TsaE, here from Bacillota, is a small bacterial ATPase involved in making the tRNA modification threonylcarbamoyladenosine. The site addressed by the binder spans its phosphate-binding loop, the adjacent helices and several exposed loops.

The target sequence, which may represent a single domain, is: MKIRANNLKDTEEIGRIIAKCLEKGTVICLDGDLGVGKTALTQFIAKEFGVEEYIVSPTFTIIKEYEGKLPFYHMDVYRIDSEDAMYDLGYDEYIYSEGVTIIEWSHLIKGILPEERVNIEIKRIDDDKREINFEGKGPVYEKIMGELINYENTVN

The starting design, a helical minibinder of 63 residues, is: MKEKIKEFLRKMLEIFLKELKEYIEANGGDNITEEALIDFIEYHLSQIAESFKVFIYLERKKQ

Predicted complex (target, then binder):
Amino acid sequence: MKIRANNLKDTEEIGRIIAKCLEKGTVICLDGDLGVGKTALTQFIAKEFGVEEYIVSPTFTIIKEYEGKLPFYHMDVYRIDSEDAMYDLGYDEYIYSEGVTIIEWSHLIKGILPEERVNIEIKRIDDDKREINFEGKGPVYEKIMGELINYENTVN
Amino acid sequence: MKEKIKEFLRKMLEIFLKELKEYIEANGGDNITEEALIDFIEYHLSQIAESFKVFIYLERKKQ
């Protein structure tokens, strides 16, 4: 499912919709070029989910923990050496937890991603506009798709 | 807004400098390459810029 975001307000609304669908054990995977809006979408999701701290991408530490309505885990795997290196960081403990995990650059660890997940790819259309592509599997994915369809029908 | 912007930028710079130090130590110390430093700087400045845009957007909504 593809959705256009013309500005930060649209990205915020999409993030708000996603945040309201999150459940224990949710995995959100974000992919797209540097500066396309992955961290911005993460910040909007986290804010709506009750995270009060500033979200910063954990580029060196790879994994950072926050507290929202549930434990909220932000991963940035841009600098990971291998999929196996993720296990040295305790990857399984986060992915199979009762928390919510958002992973930036998730394609770099595709072989170890859970089958039930939400895949979000952000593409730049121009300076301010983005195309956001949703794919995935599982109940949270289906819930997000249902809400995004309703959102598009309301604004159109 | 002025004081909140200063606090935000100070926090981002503190994080940037801490991560830069750790990155250098992990990637060769005194022998770190210019290529590695450029890659680090480009990535982190892009992240700070994106985060600043969101911060400004959200602060304007509180007014």

At the centre of the site, target Gly37, Lys38, Thr39 and Ala40 present backbone amides suited to an anion, close to the acidic Asp76 and Glu104. The binder's second helix crosses this centre, running from target Leu34, Tyr78, Arg79 and Trp105 to a helical surface bearing Leu8, Glu12 and Phe44. Its first helix follows the target loop from Tyr54 to Thr61.

All structures and effects on binding described here are computational predictions, presumably reasonable but not measured. Each trial mutates the best design so far, called the template, and is compared with it. Mutations always refer to the binder.

## Trial 1: positions 44 and 47

In terms of predicted binding, the His44→Ser/Gln47→Lys variant is improved. Ser44 keeps the histidine's hydrogen bond to target Thr59 with less bulk. Lys47 retains the glutamine's bond to target Thr39, gives up the one to Ser57 and adds a salt bridge to Glu104. This charge pair plausibly outweighs the proximity of target Lys38, although the effects of the mutations cannot be separated. Both are carried forward.

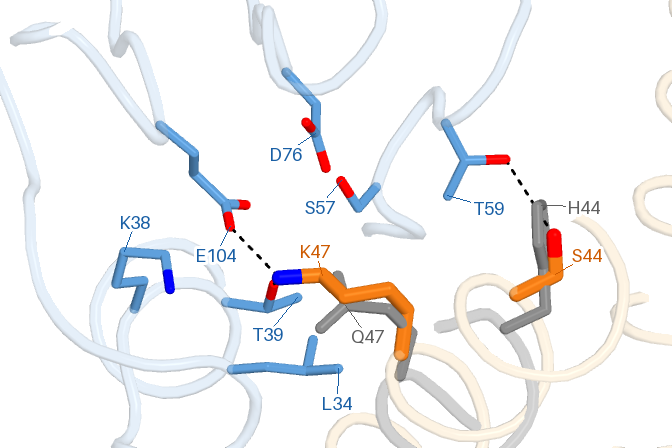
Gln47→Lys and His44→Ser, with old side chains in gray, new ones in orange, and target residues including Lys38, Thr39, Thr59 and Glu104 in blue. In every panel, a dashed line is a polar contact in that particular model; some don't hold up in repeat predictions, and the text doesn't count them.

## Trial 2: positions 27 and 43

For the binder in complex with TsaE, Asn27→Glu/Tyr43→Trp is predicted to reduce affinity. Tyr43 lies among target Leu34, Thr59, Tyr78 and Trp105 and hydrogen-bonds to Asp76 and Trp105. Tryptophan preserves most of the packing but loses these bonds, suggesting that the pocket rewards the phenolic hydroxyl. Position 27 loses only a glancing contact with target Phe60. The template is retained.

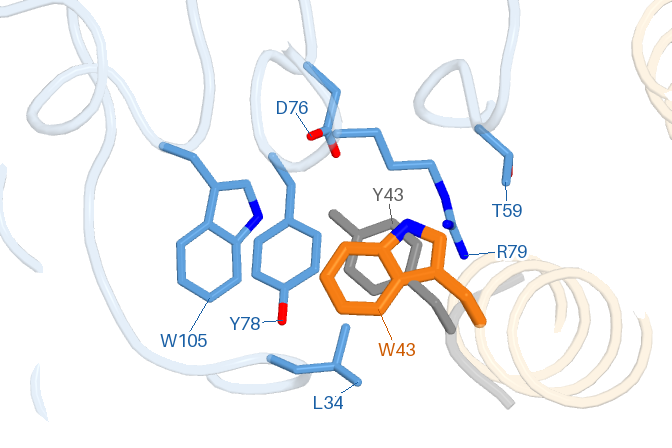
Tyr43→Trp among target Leu34, Asp76, Tyr78 and Trp105.

## Trial 3: positions 27 and 61

Asn27→Ile/Lys61→Arg leaves the computed stability of the complex essentially unchanged. Ile27 finds no lasting partner, while Arg61 reproduces the lysine's salt bridge to target Glu12, remains near target Arg16 and also approaches target Lys47. Either cation appears to serve in these mixed surroundings, and neither mutation is adopted.

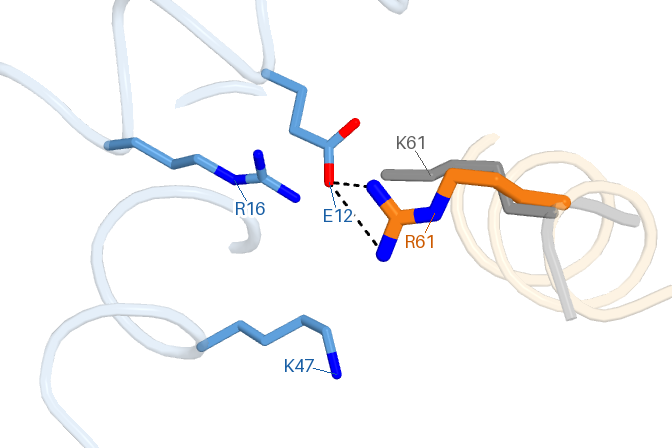
Lys61→Arg beside target Glu12, Arg16 and Lys47.

## Trial 4: positions 43, 47 and 50

Relative to the template, Tyr43→Asn/Lys47→Met/Glu50→Asp is expected to be detrimental to binding. Asn43 reaches only target Leu34 and Tyr78, and Met47 keeps its packing but loses the polar links to target Thr39 and Glu104. Glu50 hydrogen-bonds to the target backbone from Gly37 to Ala40, much as a phosphate might, whereas the shorter aspartate bonds only to Ala40. Any of these losses could contribute, and the variant is discarded.

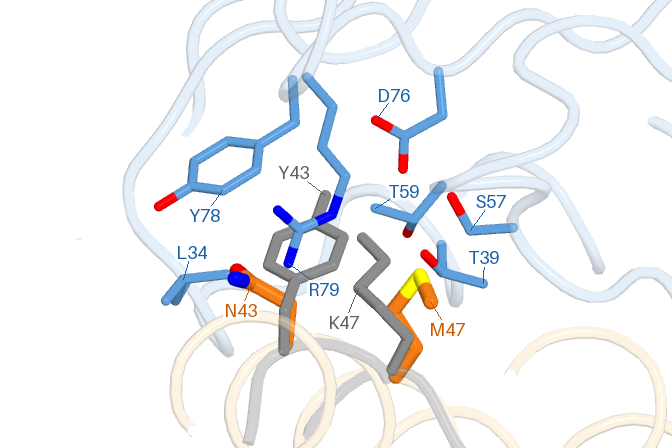
Tyr43→Asn and Lys47→Met with target Leu34, Thr39, Ser57, Thr59 and Tyr78.

## Trial 5: positions 19 and 47

Modelled binding of the Glu19→Leu/Lys47→Leu variant is severely impaired. In the template, Glu19 hydrogen-bonds to target Thr59 and Lys47 engages target Thr39 and Glu104, interactions that a leucine side chain cannot supply. The variant cannot be placed reliably on the target, however, so this explanation rests on the old contacts alone. The template stands.

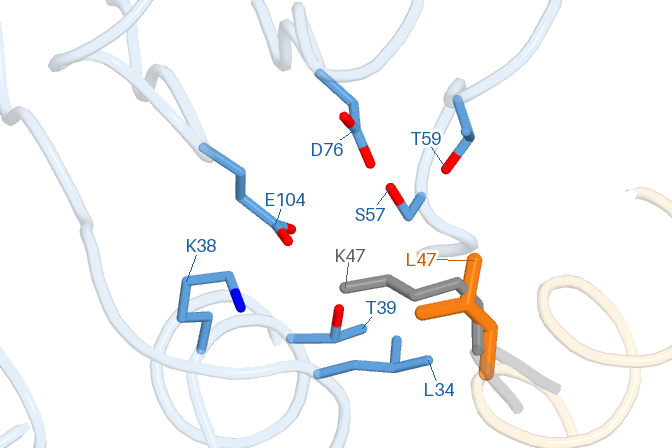
Lys47→Leu with target Lys38, Thr39, Ser57 and Glu104.

## Trial 6: positions 23 and 50

Tyr23→His/Glu50→His is computed to be an affinity-reducing change. His23 gives up the tyrosine's packing against target Phe60 and merely grazes Arg79. His50 rests on target Gly35 without the glutamate's backbone hydrogen bonds, probably because a largely neutral ring is a poor substitute for an anion in this loop. Neither mutation is kept.

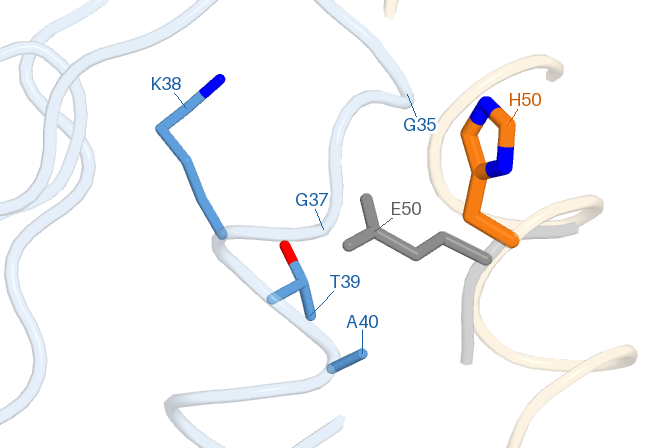
Glu50→His beside target Gly35, Gly37, Lys38, Thr39 and Ala40.

## Trial 7: positions 47 and 50

The predicted outcome of Lys47→Gly/Glu50→Ile is a less stable complex. Glycine removes the side chain that reaches target Thr39 and Glu104. Ile50 touches target Gly35 and Ala40 but offers no acceptor to the backbone amides. The template is retained, and the result is consistent with a need for charged groups at the centre of the site.

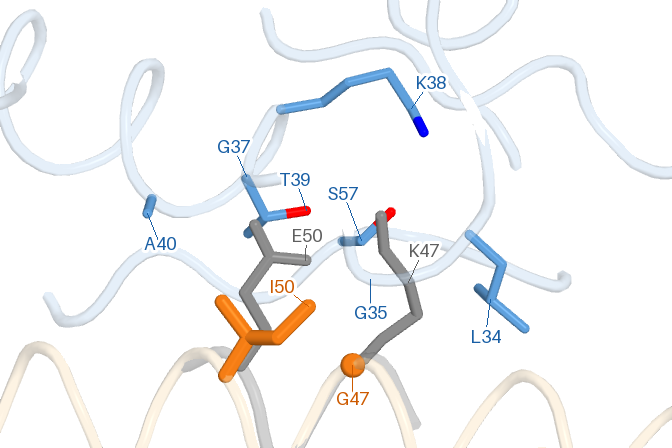
Glu50→Ile and Lys47→Gly with target Gly35, Thr39, Ala40 and Ser57.

## Trial 8: positions 23, 51 and 53

Tyr23→Trp/Ser51→Thr/Lys53→Gln is expected to benefit binding relative to the template. Trp23 offers a larger ring to target Phe60. Thr51 keeps the serine's hydrogen bond to target Gln43 and adds one to the Ile55 backbone, and Gln53 settles against target Leu8, which the lysine hardly reaches. Elsewhere, binder Phe40 gains contact with target Phe60, and binder Glu19 trades its bond to target Thr59 for one to the Thr61 backbone. The gain may be spread over these adjustments, and all three mutations enter the template.

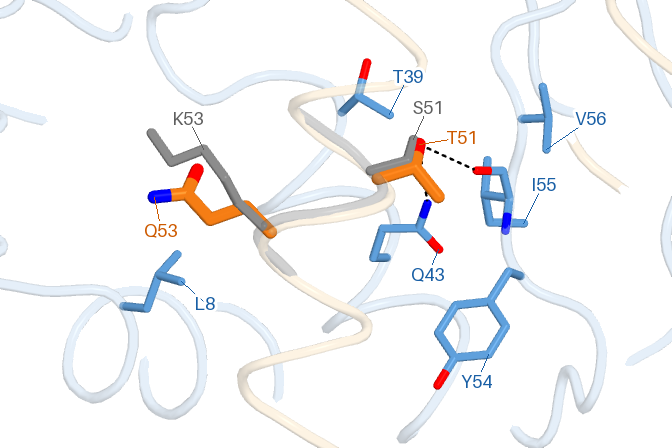
Ser51→Thr and Lys53→Gln with target Leu8, Gln43 and Ile55.

## Trial 9: positions 19, 23 and 52

Predicted binding of the Glu19→Ser/Trp23→Phe/Phe52→Leu variant is about the same as the template's. Ser19 loses the glutamate's hydrogen bonds to target Phe60 and Thr61, the ring at position 23 moves from target Phe60 to Arg79, and position 52 stays out of the interface. A new bond from binder Asp39 to target Tyr78 may compensate, but the contacts do not fully explain the tolerance. The mutations are not adopted.

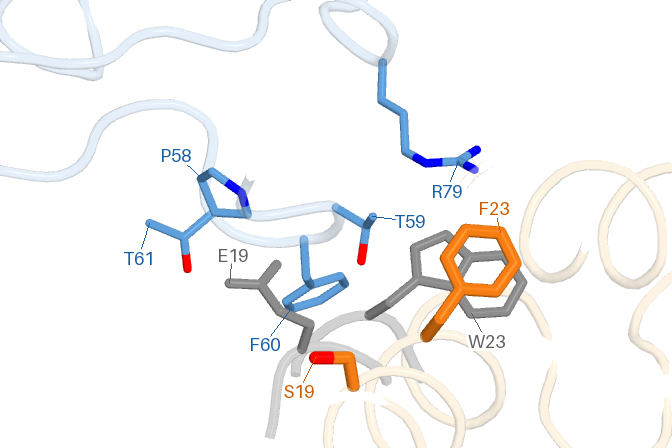
Glu19→Ser and Trp23→Phe with target Thr59, Phe60, Thr61 and Arg79.

## Trial 10: positions 19 and 57

In the modelled complex, Glu19→Asp/Tyr57→Leu is roughly affinity-neutral. Asp19 still bonds to the target backbone, now at Thr59 and Phe60. Leu57 loses the tyrosine's hydrogen bond to target Glu12 and its contact with Lys9, but still covers Leu8, Glu12 and Phe44. Nonpolar coverage may therefore matter more here than the hydroxyl. The template is unchanged.

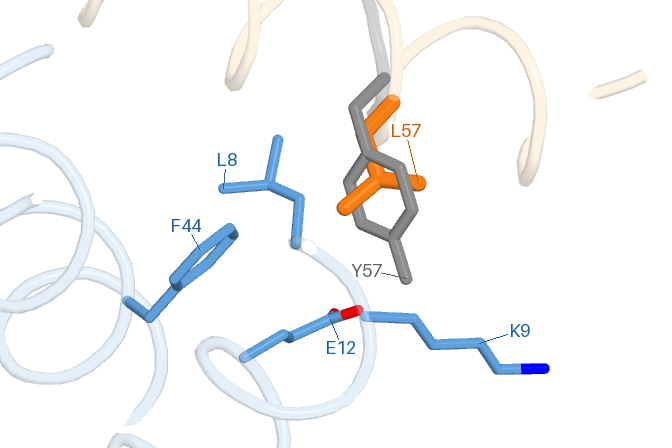
Tyr57→Leu against target Leu8, Lys9, Glu12 and Phe44.

## Trial 11: positions 39 and 55

Asp39→Gly/Phe55→Tyr is predicted to destabilize the complex. Gly39 loses the aspartate's salt bridge and backbone hydrogen bond with target Arg79, and may also loosen the second helix. Tyr55 lies against target Tyr54 as the phenylalanine does, so position 39 is the likelier cause, although binder Glu22 and Ala26 also lose contact with target Phe60. The variant is set aside.

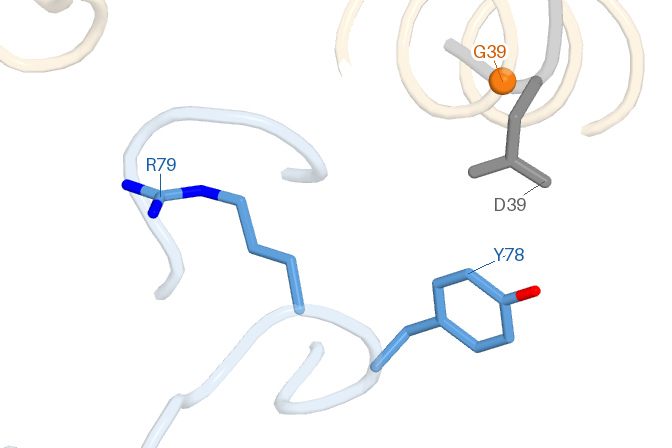
Asp39→Gly beside target Tyr78 and Arg79.

## Trial 12: positions 15 and 57

Compared with the template, Ile15→Lys/Tyr57→Lys is expected to be strongly detrimental to binding. Lys15 still meets target Val56 but brings a charge to a nonpolar contact. Lys57 forms a salt bridge with target Glu12 while losing Phe44, which both tyrosine and leucine cover. The cost of desolvating these lysines plausibly exceeds the value of the new ion pair, and neither is kept.

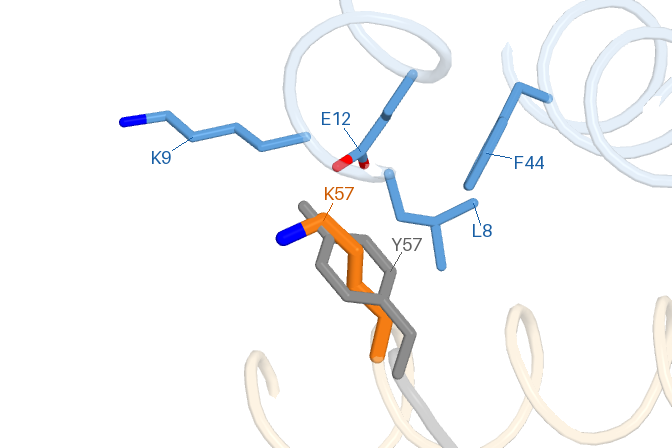
Tyr57→Lys against target Leu8, Lys9, Glu12 and Phe44.

## Trial 13: positions 53, 54 and 59

Computed binding of the Gln53→Ile/Val54→Asn/Glu59→Val variant is greatly impaired. Val54 fits against target Ala40, Gln43 and Phe44, whereas the polar asparagine retains only Ala40. Ile53 largely withdraws from target Leu8, position 59 remains marginal, and binder Glu19 loses its bonds to the backbone of target Phe60 and Thr61. Lost hydrophobic packing at position 54 is a reasonable explanation, though it is not tested alone. The template stands.

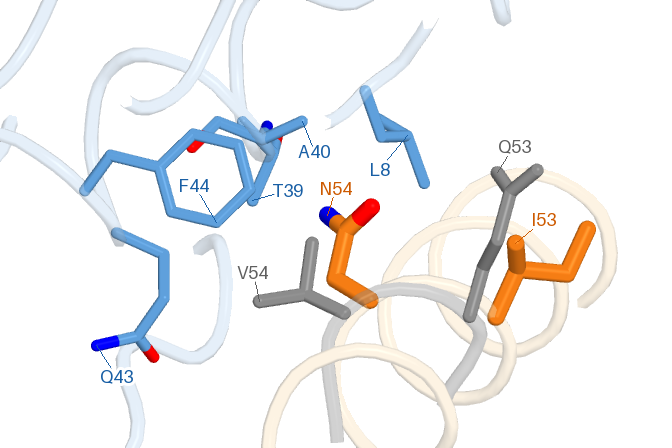
Val54→Asn and Gln53→Ile with target Leu8, Ala40, Gln43 and Phe44.

## Trial 14: positions 15 and 22

Ile15→Pro/Glu22→Gly is predicted to be an affinity-enhancing change. Pro15 preserves the contact with target Val56, while Gly22 gives up most of the contact with target Phe60. Binder Glu19 gains packing against target Pro58 and Phe60, and binder Phe40 against target Thr59. Proline and glycine usually weaken helices, so a local adjustment of the first helix may be letting it sit closer to the loop, but the contacts do not establish this. Both mutations are carried forward.

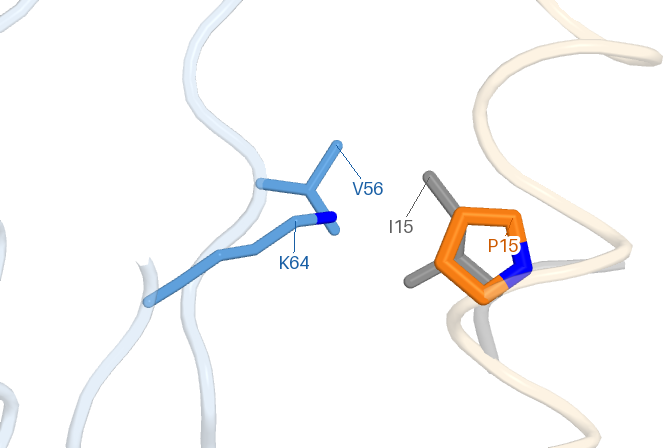
Ile15→Pro with target Val56 and Lys64.

## Trial 15: positions 19, 23 and 32

The computed effect of Glu19→Ser/Trp23→Phe/Ile32→Val is to destabilize the complex. Ser19 forfeits the glutamate's packing and hydrogen bonds along target Pro58, Phe60 and Thr61. Phe23 stays on target Phe60, and position 32, in the binder's loop, has no stable partner before or after. The same mutations at 19 and 23 are tolerated in trial 9, so Glu19 may matter more now that it packs more extensively, although the third mutation also differs. The template is retained.

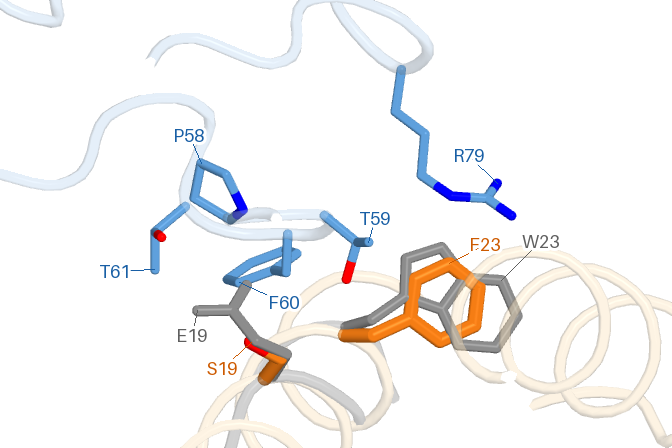
Glu19→Ser and Trp23→Phe with target Pro58, Thr59, Phe60 and Thr61.

## Trial 16: positions 40 and 46

Phe40→Val/Ser46→Thr is expected to weaken binding relative to the template. Val40 keeps target Phe60 and Arg79 but no longer reaches Thr59, and binder Ala26 loses its contact with target Phe60. Thr46 meets target Leu34 as the serine does, which points tentatively to the reduced bulk at position 40. Neither mutation is adopted.

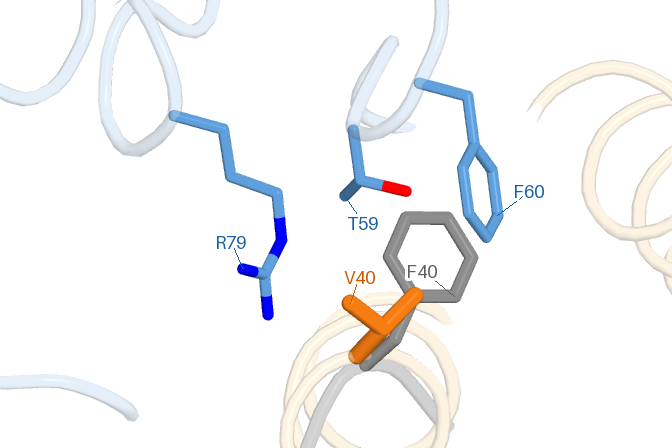
Phe40→Val with target Thr59, Phe60 and Arg79.

## The resulting design and the preferences of the site

The best design combines the mutations of trials 1, 8 and 14, Ile15→Pro/Glu22→Gly/Tyr23→Trp/His44→Ser/Gln47→Lys/Ser51→Thr/Lys53→Gln. It is predicted to bind far better than the starting design, and its interface is modelled with confidence.

Its sequence is: MKEKIKEFLRKMLEPFLKELKGWIEANGGDNITEEALIDFIEYSLSKIAETFQVFIYLERKKQ

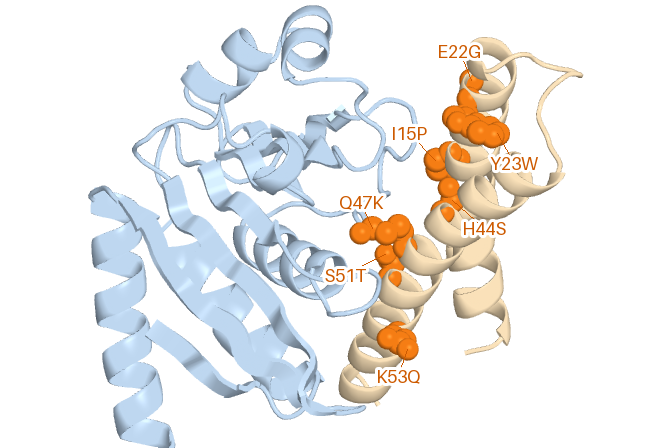
The final complex, with the target in pale blue, the binder in pale orange and side chains that differ from the start as orange spheres.

The predictions favor a binder whose second helix supplies a specific polar centre. This comprises a glutamate at 50, long enough to reach the backbone of the phosphate-binding loop, a lysine at 47 paired with target Glu104, and a tyrosine at 43 bonded to target Asp76 and Trp105. Around it they favor small hydroxyl side chains at 44 and 51, an aspartate at 39 beside target Arg79, and nonpolar coverage of target Phe44 by valine at 54 and tyrosine or leucine at 57. Along the exposed target loop, they favor aromatic rings at 23 and 40 against Phe60, a nonpolar residue at 15 against Val56, and a carboxylate at 19 directed at the backbone, at least in the final design.

The predictions disfavor shortening or neutralizing the central charged residues, replacing Tyr43, cutting back the side chains at 39 or 40, and placing lysine at 15 and 57 or asparagine at 54. Because every trial changes several residues together, each of these preferences is an inference from combined mutations.